# Substitutions in a nanobody against UPF0250 protein IMCC1989_2420

The target is the UPF0250 protein IMCC1989_2420 from Gammaproteobacteria.

Target sequence: MADNVNDQSTTPPVIEFPCHNYPVKIMGEASDTFLEFVLATTEVYAPNFDRNKVALKQSSKAKFSSVTVFITATGAKQLEEYHQALKANTAVKIVL

Starting nanobody, numbered sequentially along the chain: EVQLVESGGGLVQAGGSLRLSCVASGITIDDDLMAWYRQPPGNERDWVATILDDETDYADSVKGRFTVSRDNAKNTLYLQMNSLEPEDTATYYCWDVGDDIWGQGTLVTVSS

Here is the predicted structure of the unmutated complex.
């Protein structure tokens, strides 16, 4: 049985690690908990990220939020796990 | 009834250009998070571009060649594709993220 064959990164990293001030943009449905979720998840996967550099934007009708964080990217596996954790919340729609 | 309808796909030679349109009905797309995705033959759907208000983001593979834009008066999302390459061959879909509505797709074939 070969149910996880070819489960490789679809976007090989082209950056050298560690990469400081690596931007990640998280877009999804606005809610009272969206920012808190993003920040909590970011702390788990990129501890000590600079909370003063977090950018939050809301769409004009407040239906969507876009959060940009800047992290130290320490490896391709860290980035993959971080993206998966973000997308586990159904409010998160796009992670760039 | 809510629907997105893509058009503008077709066969084009490498180096050519196409403009895709995605016309929304039953909803307005202004202030919505909208995206273009593409599905190459036999592959998974890949992100191409997003637009939220006037902010745009692009996949590295299309940056500098593709431009997403929106005409709120026509309730239409566009994807201008320049300098097309054979690897751009795919079915292109627009996505209204908030309403979770996809179009039916429009096929773009780029021949060398």
């Amino acid at each position: 049985m070969a149910d996880n064959v070819n489960d490789q990164s679809t976007t090989p990293p082209v950056i050298e690690f560690p990469c400081h001030n690596y931007p990640v943009k998280i877009m999804g449905e606005a809610s009272d908990t969206f920012l808190e979720f993003v920040l909590a998840t970011t702390e788990v996967y990129a501890p000590n990220f600079d909370r003063n550099k977090v950018a939050l934007k809301q769409s004009s009708k407040a239906k969507f939020s876009s959060v940009t964080v800047f992290i130290t990217a320490t490896g391709a596996k860290q980035l993959e796990e971080y993206h998966q954790a973000l997308k586990a919340n159904t409010a998160v729609k796009i992670v760039l | 009834e809510v629907q997105l309808v893509e058009s503008g796909g077709g066969l084009v030679q490498a180096g050519g250009s196409l403009r895709l349109s995605c016309v929304a009905s039953g909803i307005t797309i202004d202030d919505d998070l909208m995206a273009w995705y593409r599905q190459p033959p036999g592959n998974e759907r890949d992100w191409v571009a997003t637009i939220l208000d006037d902010e745009t983001d692009y996949a590295d593979s299309v940056k500098g060649r593709f431009t997403v834009s929106r005409d709120n008066a026509k309730n239409t999302l566009y994807l201008q594709m320049n300098s097309l390459e054979p690897e751009d061959t795919a079915t292109y879909y627009c996505w209204d993220v908030g309403d979770d509505i996809w179009g039916q797709g429009t096929l773009v074939t780029v021949s060398s």

Every structure and outcome here is a computed prediction, and binding has not been measured.

1. We begin with T50->V in the nanobody's CDR2, where the threonine rests against target residues M27 and I94. The prediction is essentially unchanged, so the starting design remains the parent sequence. Valine touches the same two residues. It resembles threonine with a methyl in place of the hydroxyl, which suggests that the hydroxyl contributes little here.

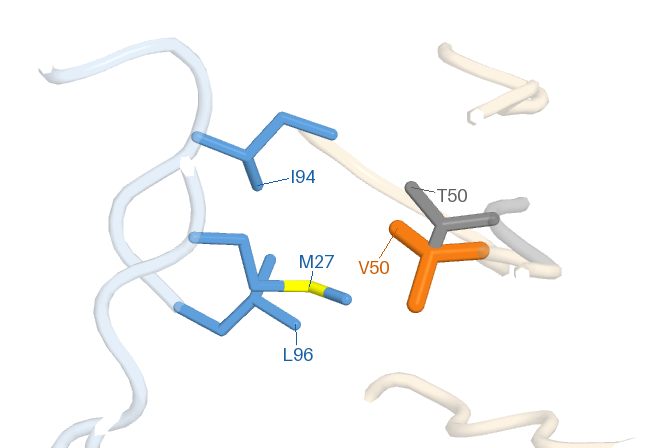
T50->V, with the old side chain in gray, the new one in orange and target residues M27, I94 and L96 in blue. The close-ups each come from a single predicted structure, whose polar contacts are dashed; the text goes by what most predictions agree on, which may be fewer bonds.

2. Next comes D32->S/L52->E/V97->L. In the parent sequence, D32 forms a salt bridge with target K63, L52 lies against target S59 and F64, and V97 meets target F64 and K93. This mutant is predicted to weaken binding greatly and is dropped. It cannot be placed reliably on the target. Losing a charge pair and putting a carboxylate beside an aromatic ring are both plausible costs.

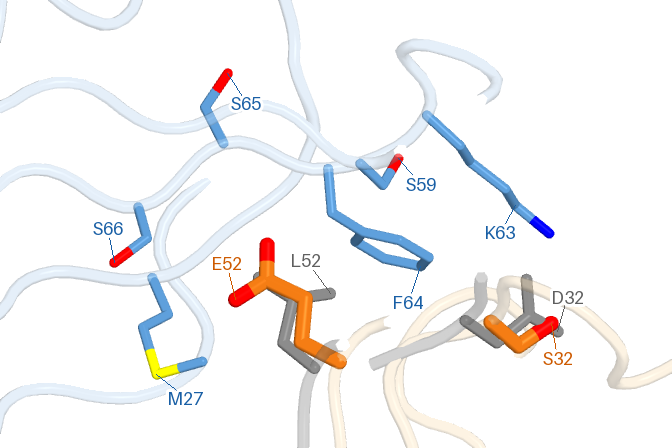
L52->E and D32->S near target M27, S59, K63 and F64.

3. With D30->G/L33->N/D53->G, three kinds of contact are involved. D30 pairs with target K61, L33 sits on target M27, F64 and I94, and D53 hydrogen-bonds to target S60. The mutant comes out far behind in the prediction, with no trustworthy binding mode. Glycines cannot supply those polar side-chain contacts, and asparagine suits a greasy patch poorly, so any of the three may contribute.

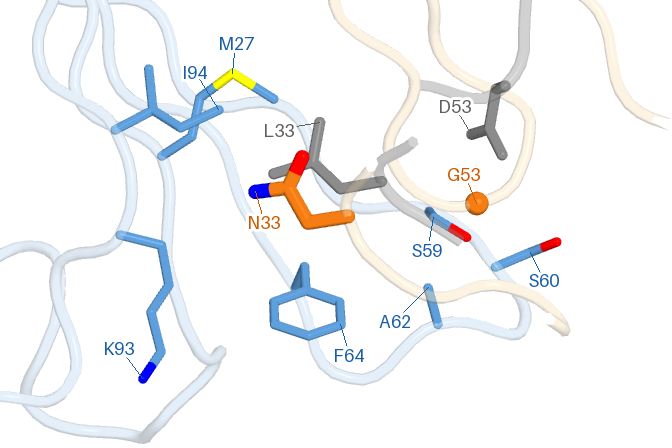
L33->N and D53->G with target M27, S60, F64 and I94.

4. Consider T50->V/D53->N/D57->E. T50 contacts target M27 and I94, D53 bonds to target S60, and D57 lies against target K25 and L96, forming a salt bridge with the lysine. The predicted effect is neutral, and the parent sequence stays. V50 also reaches target L96, E57 preserves the aspartate's contacts, and N53 keeps the S60 bond while adding bonds to the target backbone at Q58 and S60. Binder D31 gains bonds to the backbone of target S60 and K61. The contacts do not explain why these additions bring no benefit.

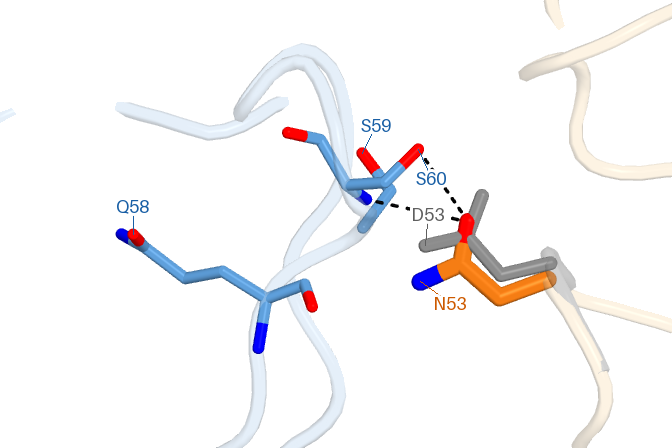
D53->N beside target Q58, S59 and S60, with the old binder laid onto the new pose.

5. L33->A/L52->P replaces two leucines, the first touching target M27, F64 and I94 and the second target S59 and F64. The pair is expected to hurt badly, and no dependable complex emerges. Alanine probably leaves hydrophobic surface uncovered, while proline may both reduce packing and distort CDR2.

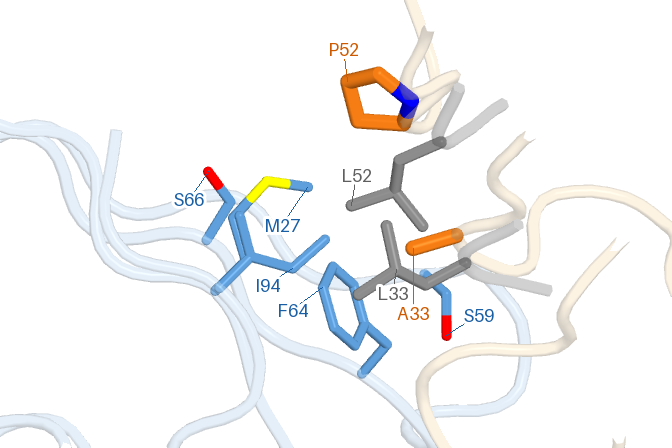
L33->A/L52->P among target M27, S59, F64, S66 and I94.

6. In L33->G/D53->N/G98->F, we change the leucine on the target's M27, F64 and I94 patch, the aspartate bonded to target S60, and a CDR3 glycine that grazes target F64. The predicted effect is strongly negative, and the nanobody's position becomes uncertain. N53 is tolerated in mutant 4, so suspicion falls on the missing leucine, the added ring, or both.

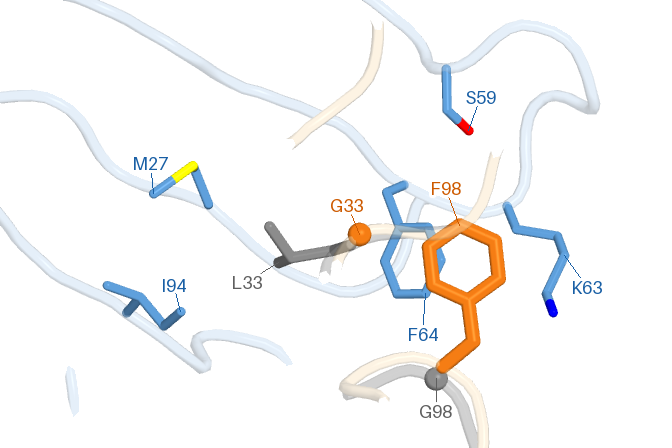
G98->F and L33->G laid onto the parent's pose, near target M27, K63, F64 and I94.

7. W95->Q/G98->M lies entirely in CDR3. The tryptophan leans on target I94, and the glycine only brushes target F64. Predicted binding is much weaker, and there is no reliable structure to inspect. Trading an aromatic ring for a polar amide could remove useful packing, or methionine could fit poorly, but we cannot separate the two.

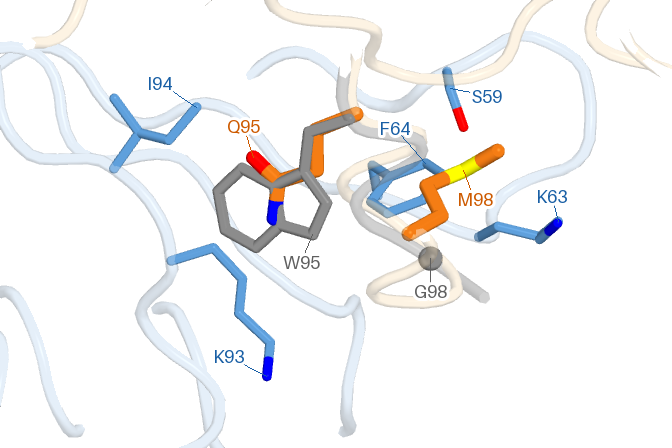
W95->Q/G98->M superimposed on the parent's pose, with target K63, F64, K93 and I94.

8. Now take G98->R alone, at the same glycine on the edge of target F64. The mutant comes out level in the prediction and is not kept. Arginine lies against F64 but brings its positive charge close to target K63, so added packing and repulsion may cancel. Evidently this position can accommodate a long, flexible side chain.

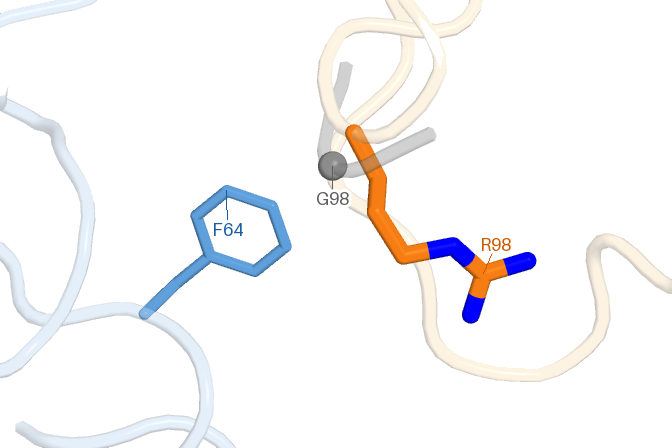
G98->R next to target F64.

9. D57->E lengthens the acidic side chain that touches target L96 and pairs with target K25. It is expected neither to help nor to hurt, and the parent sequence keeps its aspartate. Glutamate makes the same contacts, salt bridge included, perhaps because the flexible lysine adjusts to either length.

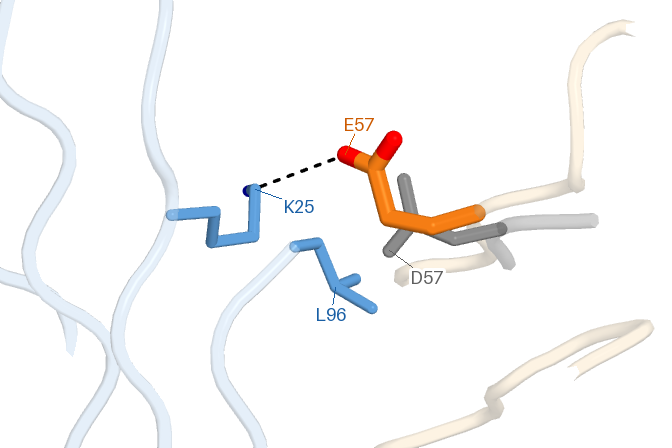
D57->E alongside target K25 and L96.

10. D30->Y/L33->Y/A35->M enlarges three CDR1 residues. D30 pairs with target K61, L33 covers target M27, F64 and I94, and A35 just reaches I94. The mutant is predicted to weaken binding, and its placement is too uncertain to assign contacts. Crowding around the hydrophobic patch is one possible cause, and the loss of the acid facing K61 is another.

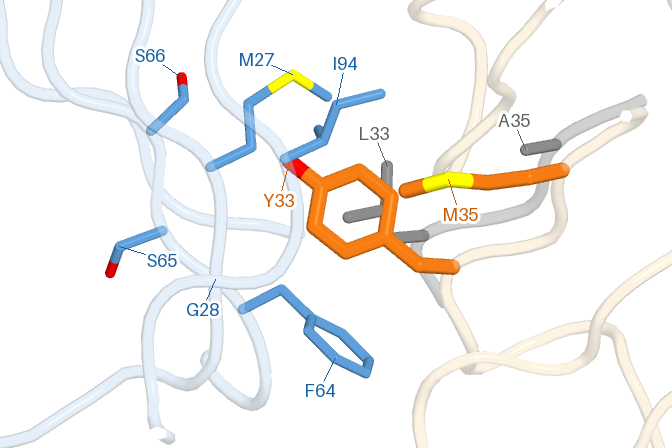
L33->Y and A35->M facing target M27, F64 and I94.

11. Here G98->F appears by itself, replacing the glycine that skims target F64. It comes out far behind in the prediction, without a settled binding orientation. Size alone is an unlikely explanation, since arginine is tolerated. A broad, rigid ring may be unable to bend away as arginine can. This substitution could be enough to account for mutant 6.

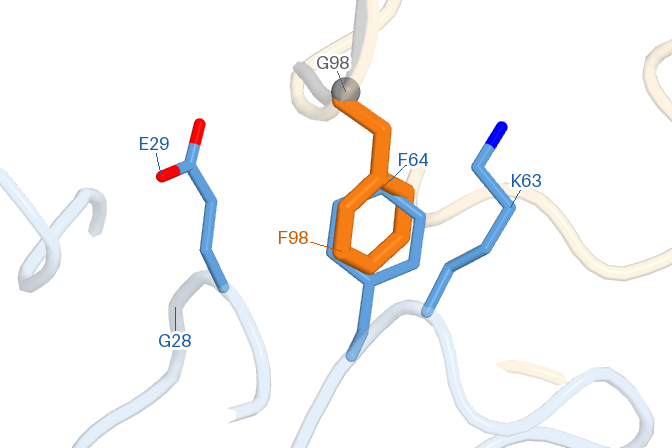
G98->F laid onto the parent's pose, near target G28, E29, K63 and F64.

12. D30->N/D32->T/D53->Q neutralizes three aspartates, whose target partners are K61, K63 and S60, respectively. The predicted effect is negative, leaving the parent sequence as it is. N30 has no persistent contact, T32 only grazes target F64, and Q53 rests on target S59. Both salt bridges and the serine hydrogen bond are gone, which suggests that this lysine-rich loop prefers acidic partners to merely polar ones.

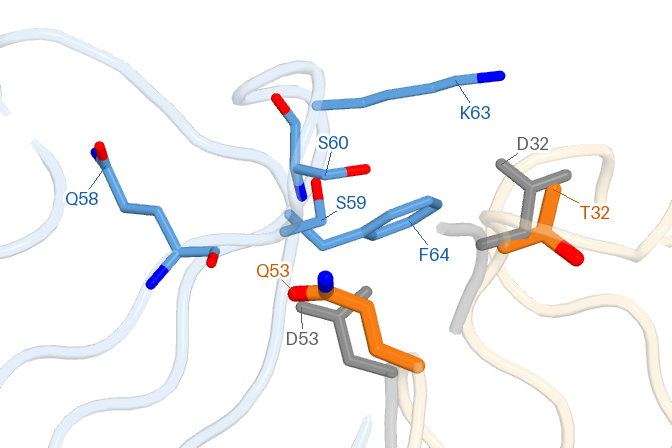
D53->Q and D32->T with target Q58, S59, S60, K63 and F64.

13. D31->G/W95->F trims an aspartate lying against target K61 and the tryptophan on target I94. This mutant comes out ahead in the prediction and becomes the parent sequence. G31 lightly touches target S59, K61 and F64, F95 makes no consistent contact, and binder E55 gains a hydrogen bond to target S66. These sparse contacts hardly explain the gain. Smaller residues may let the loops settle better, but neither substitution can take the credit alone.

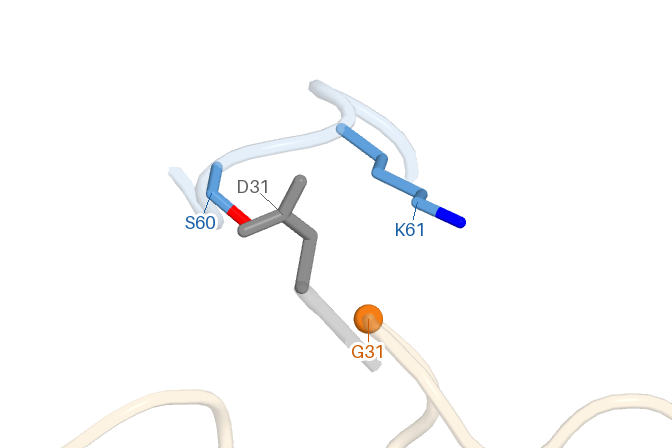
D31->G beside target S60 and K61.

14. V97->A shortens a CDR3 residue that, in the new parent sequence, touches target K93 and I94. The substitution is predicted to strengthen binding and is carried forward. Alanine retains the K93 contact, and binder D100 gains a salt bridge to that lysine. Binder E55 exchanges its bond to target S66 for a salt bridge with target K57. Removing bulk may allow these charged groups to approach each other more easily.

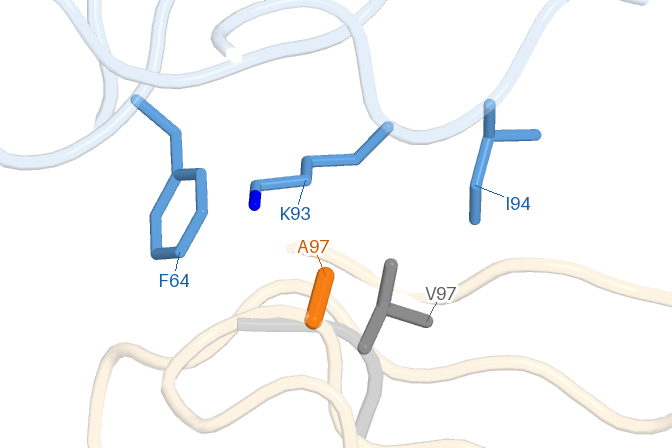
V97->A near target F64, K93 and I94.

15. We turn to T50->V/L52->F/F95->P. At this point T50 touches target M27, L52 touches target M27, S59 and F64, and F95 now rests on target I94. The combination is expected to hurt severely and is discarded. No credible arrangement of the complex is found. Proline removes both a ring and a backbone hydrogen-bond donor and may disturb the base of CDR3, although this mutant alone cannot assign the blame.

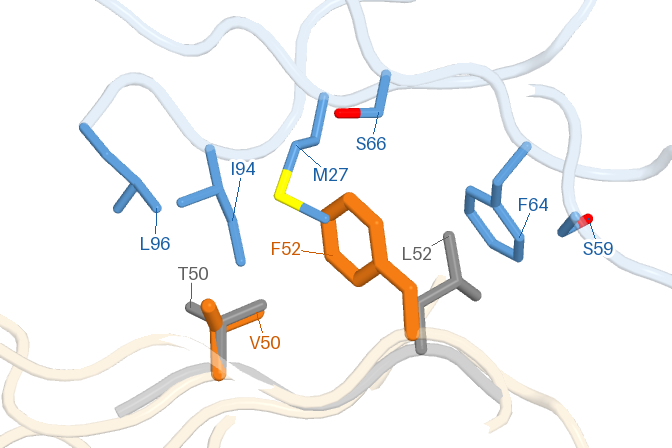
L52->F and T50->V overlaid on the parent's pose, with target M27, S59, F64 and I94.

16. L33->F exchanges the leucine on target M27, F64 and I94 for a larger hydrophobic residue. The predicted effect is large and negative, so leucine stays. The ring keeps those partners and adds target K93, but binder D32 loses its salt bridge to target K63 and binder T50 loses contact with M27. The extra bulk probably pushes neighboring parts of the interface out of place.

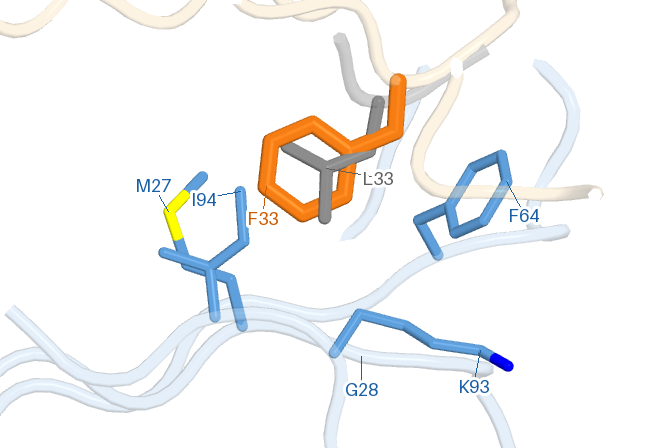
L33->F among target M27, G28, F64, K93 and I94.

17. T50->V/L52->F/D57->Y alters three CDR2 residues. T50 meets target M27, L52 meets target M27, S59 and F64, and D57 touches target L96 while pairing with target K25. The combination is expected to help, and it becomes the parent sequence. V50 adds target I94, F52 extends to target Q58, S65 and S66, and Y57 lies across K25, M27 and L96. Broader packing appears to outweigh the loss of salt bridges to K25 from binder positions 55 and 57, though the individual shares are unknown. Because V50 and F52 are accepted here, proline becomes the likeliest problem in mutant 15.

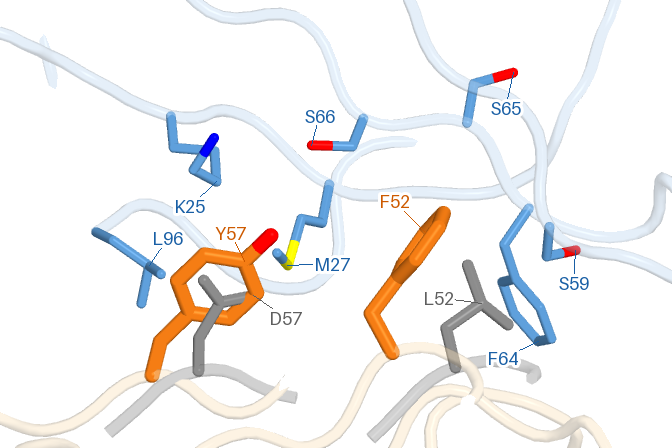
L52->F and D57->Y with target K25, M27, S59, F64, S66 and L96.

18. F52->Y/Y57->R/G98->S changes both new rings and the glycine that brushes target K63 and F64. F52 spans the target surface around M27, S59 and F64, while Y57 covers target K25, M27 and L96. The mutant falls far behind in the prediction and is set aside, its binding mode unresolved. Arginine may be repelled by K25, and the added hydroxyl at position 52 may lack room or a partner.

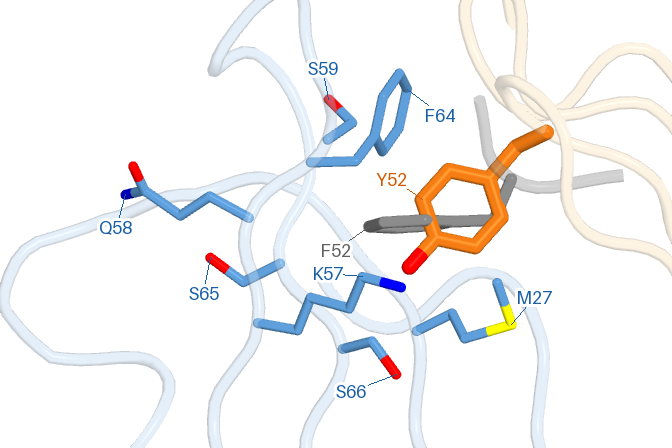
F52->Y surrounded by target M27, Q58, S59, F64, S65 and S66.

19. G31->D restores the starting aspartate where glycine makes glancing contact with target K61 and F64. Predicted binding is about the same, and the parent sequence keeps glycine. D31 lies against K61 and forms a salt bridge with it, while binder D30 loses its backbone hydrogen bond to that lysine, possibly an even trade. This hints that W95->F matters more in mutant 13, although the surrounding sequence now differs.

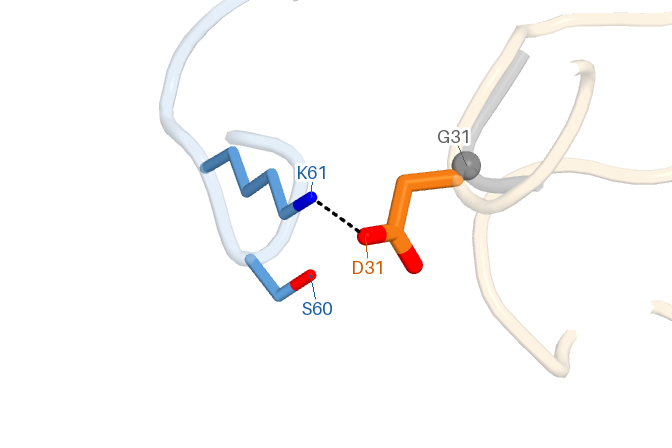
G31->D next to target S60 and K61.

The best design overall is mutant 17, which carries D31->G/T50->V/L52->F/D57->Y/W95->F/V97->A. It comes out far ahead of the starting nanobody in the prediction, and its interface is modelled with confidence.

Final sequence: EVQLVESGGGLVQAGGSLRLSCVASGITIDGDLMAWYRQPPGNERDWVAVIFDDETYYADSVKGRFTVSRDNAKNTLYLQMNSLEPEDTATYYCFDAGDDIWGQGTLVTVSS

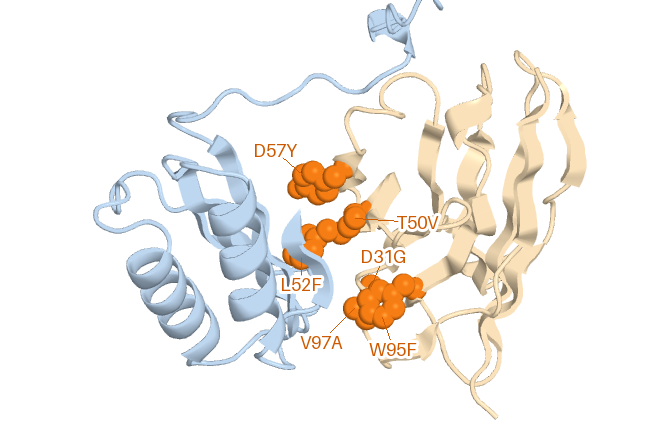
The final complex, with the target in pale blue, the nanobody in pale orange and the side chains that differ from the start as orange spheres.

So what does this target want from a binder? The predictions favor a closely fitted hydrophobic cover over its strand residues M27, F64, I94 and L96. On the nanobody, leucine at position 33 is central: every mutant that replaces it falls behind, although only phenylalanine is tested alone. Around it, the favored combination has phenylalanine at 52, tyrosine at 57 and valine at 50, where threonine does about as well in the starting design. Framework W47 also contacts target L96. In CDR3, the predictions favor keeping an aromatic residue at 95 and using a small alanine at 97.

Around this core, they favor acidic partners for the target's lysines. Binder D30, D32, E55 and D100 pair with target K61, K63, K57 and K93, respectively, and binder D53 hydrogen-bonds to target S60. Target K25 can do without a salt bridge when the packing nearby is extended, and binder position 31 accepts glycine or aspartate.

The clearest thing to avoid is phenylalanine at binder position 33 or 98. With less certainty, because the substitutions come in groups, the predictions also disfavor small or polar residues at 33, proline at 52 or 95, glutamate at 52, arginine at 57, and removing the acids that face the target's loop from S59 to K63.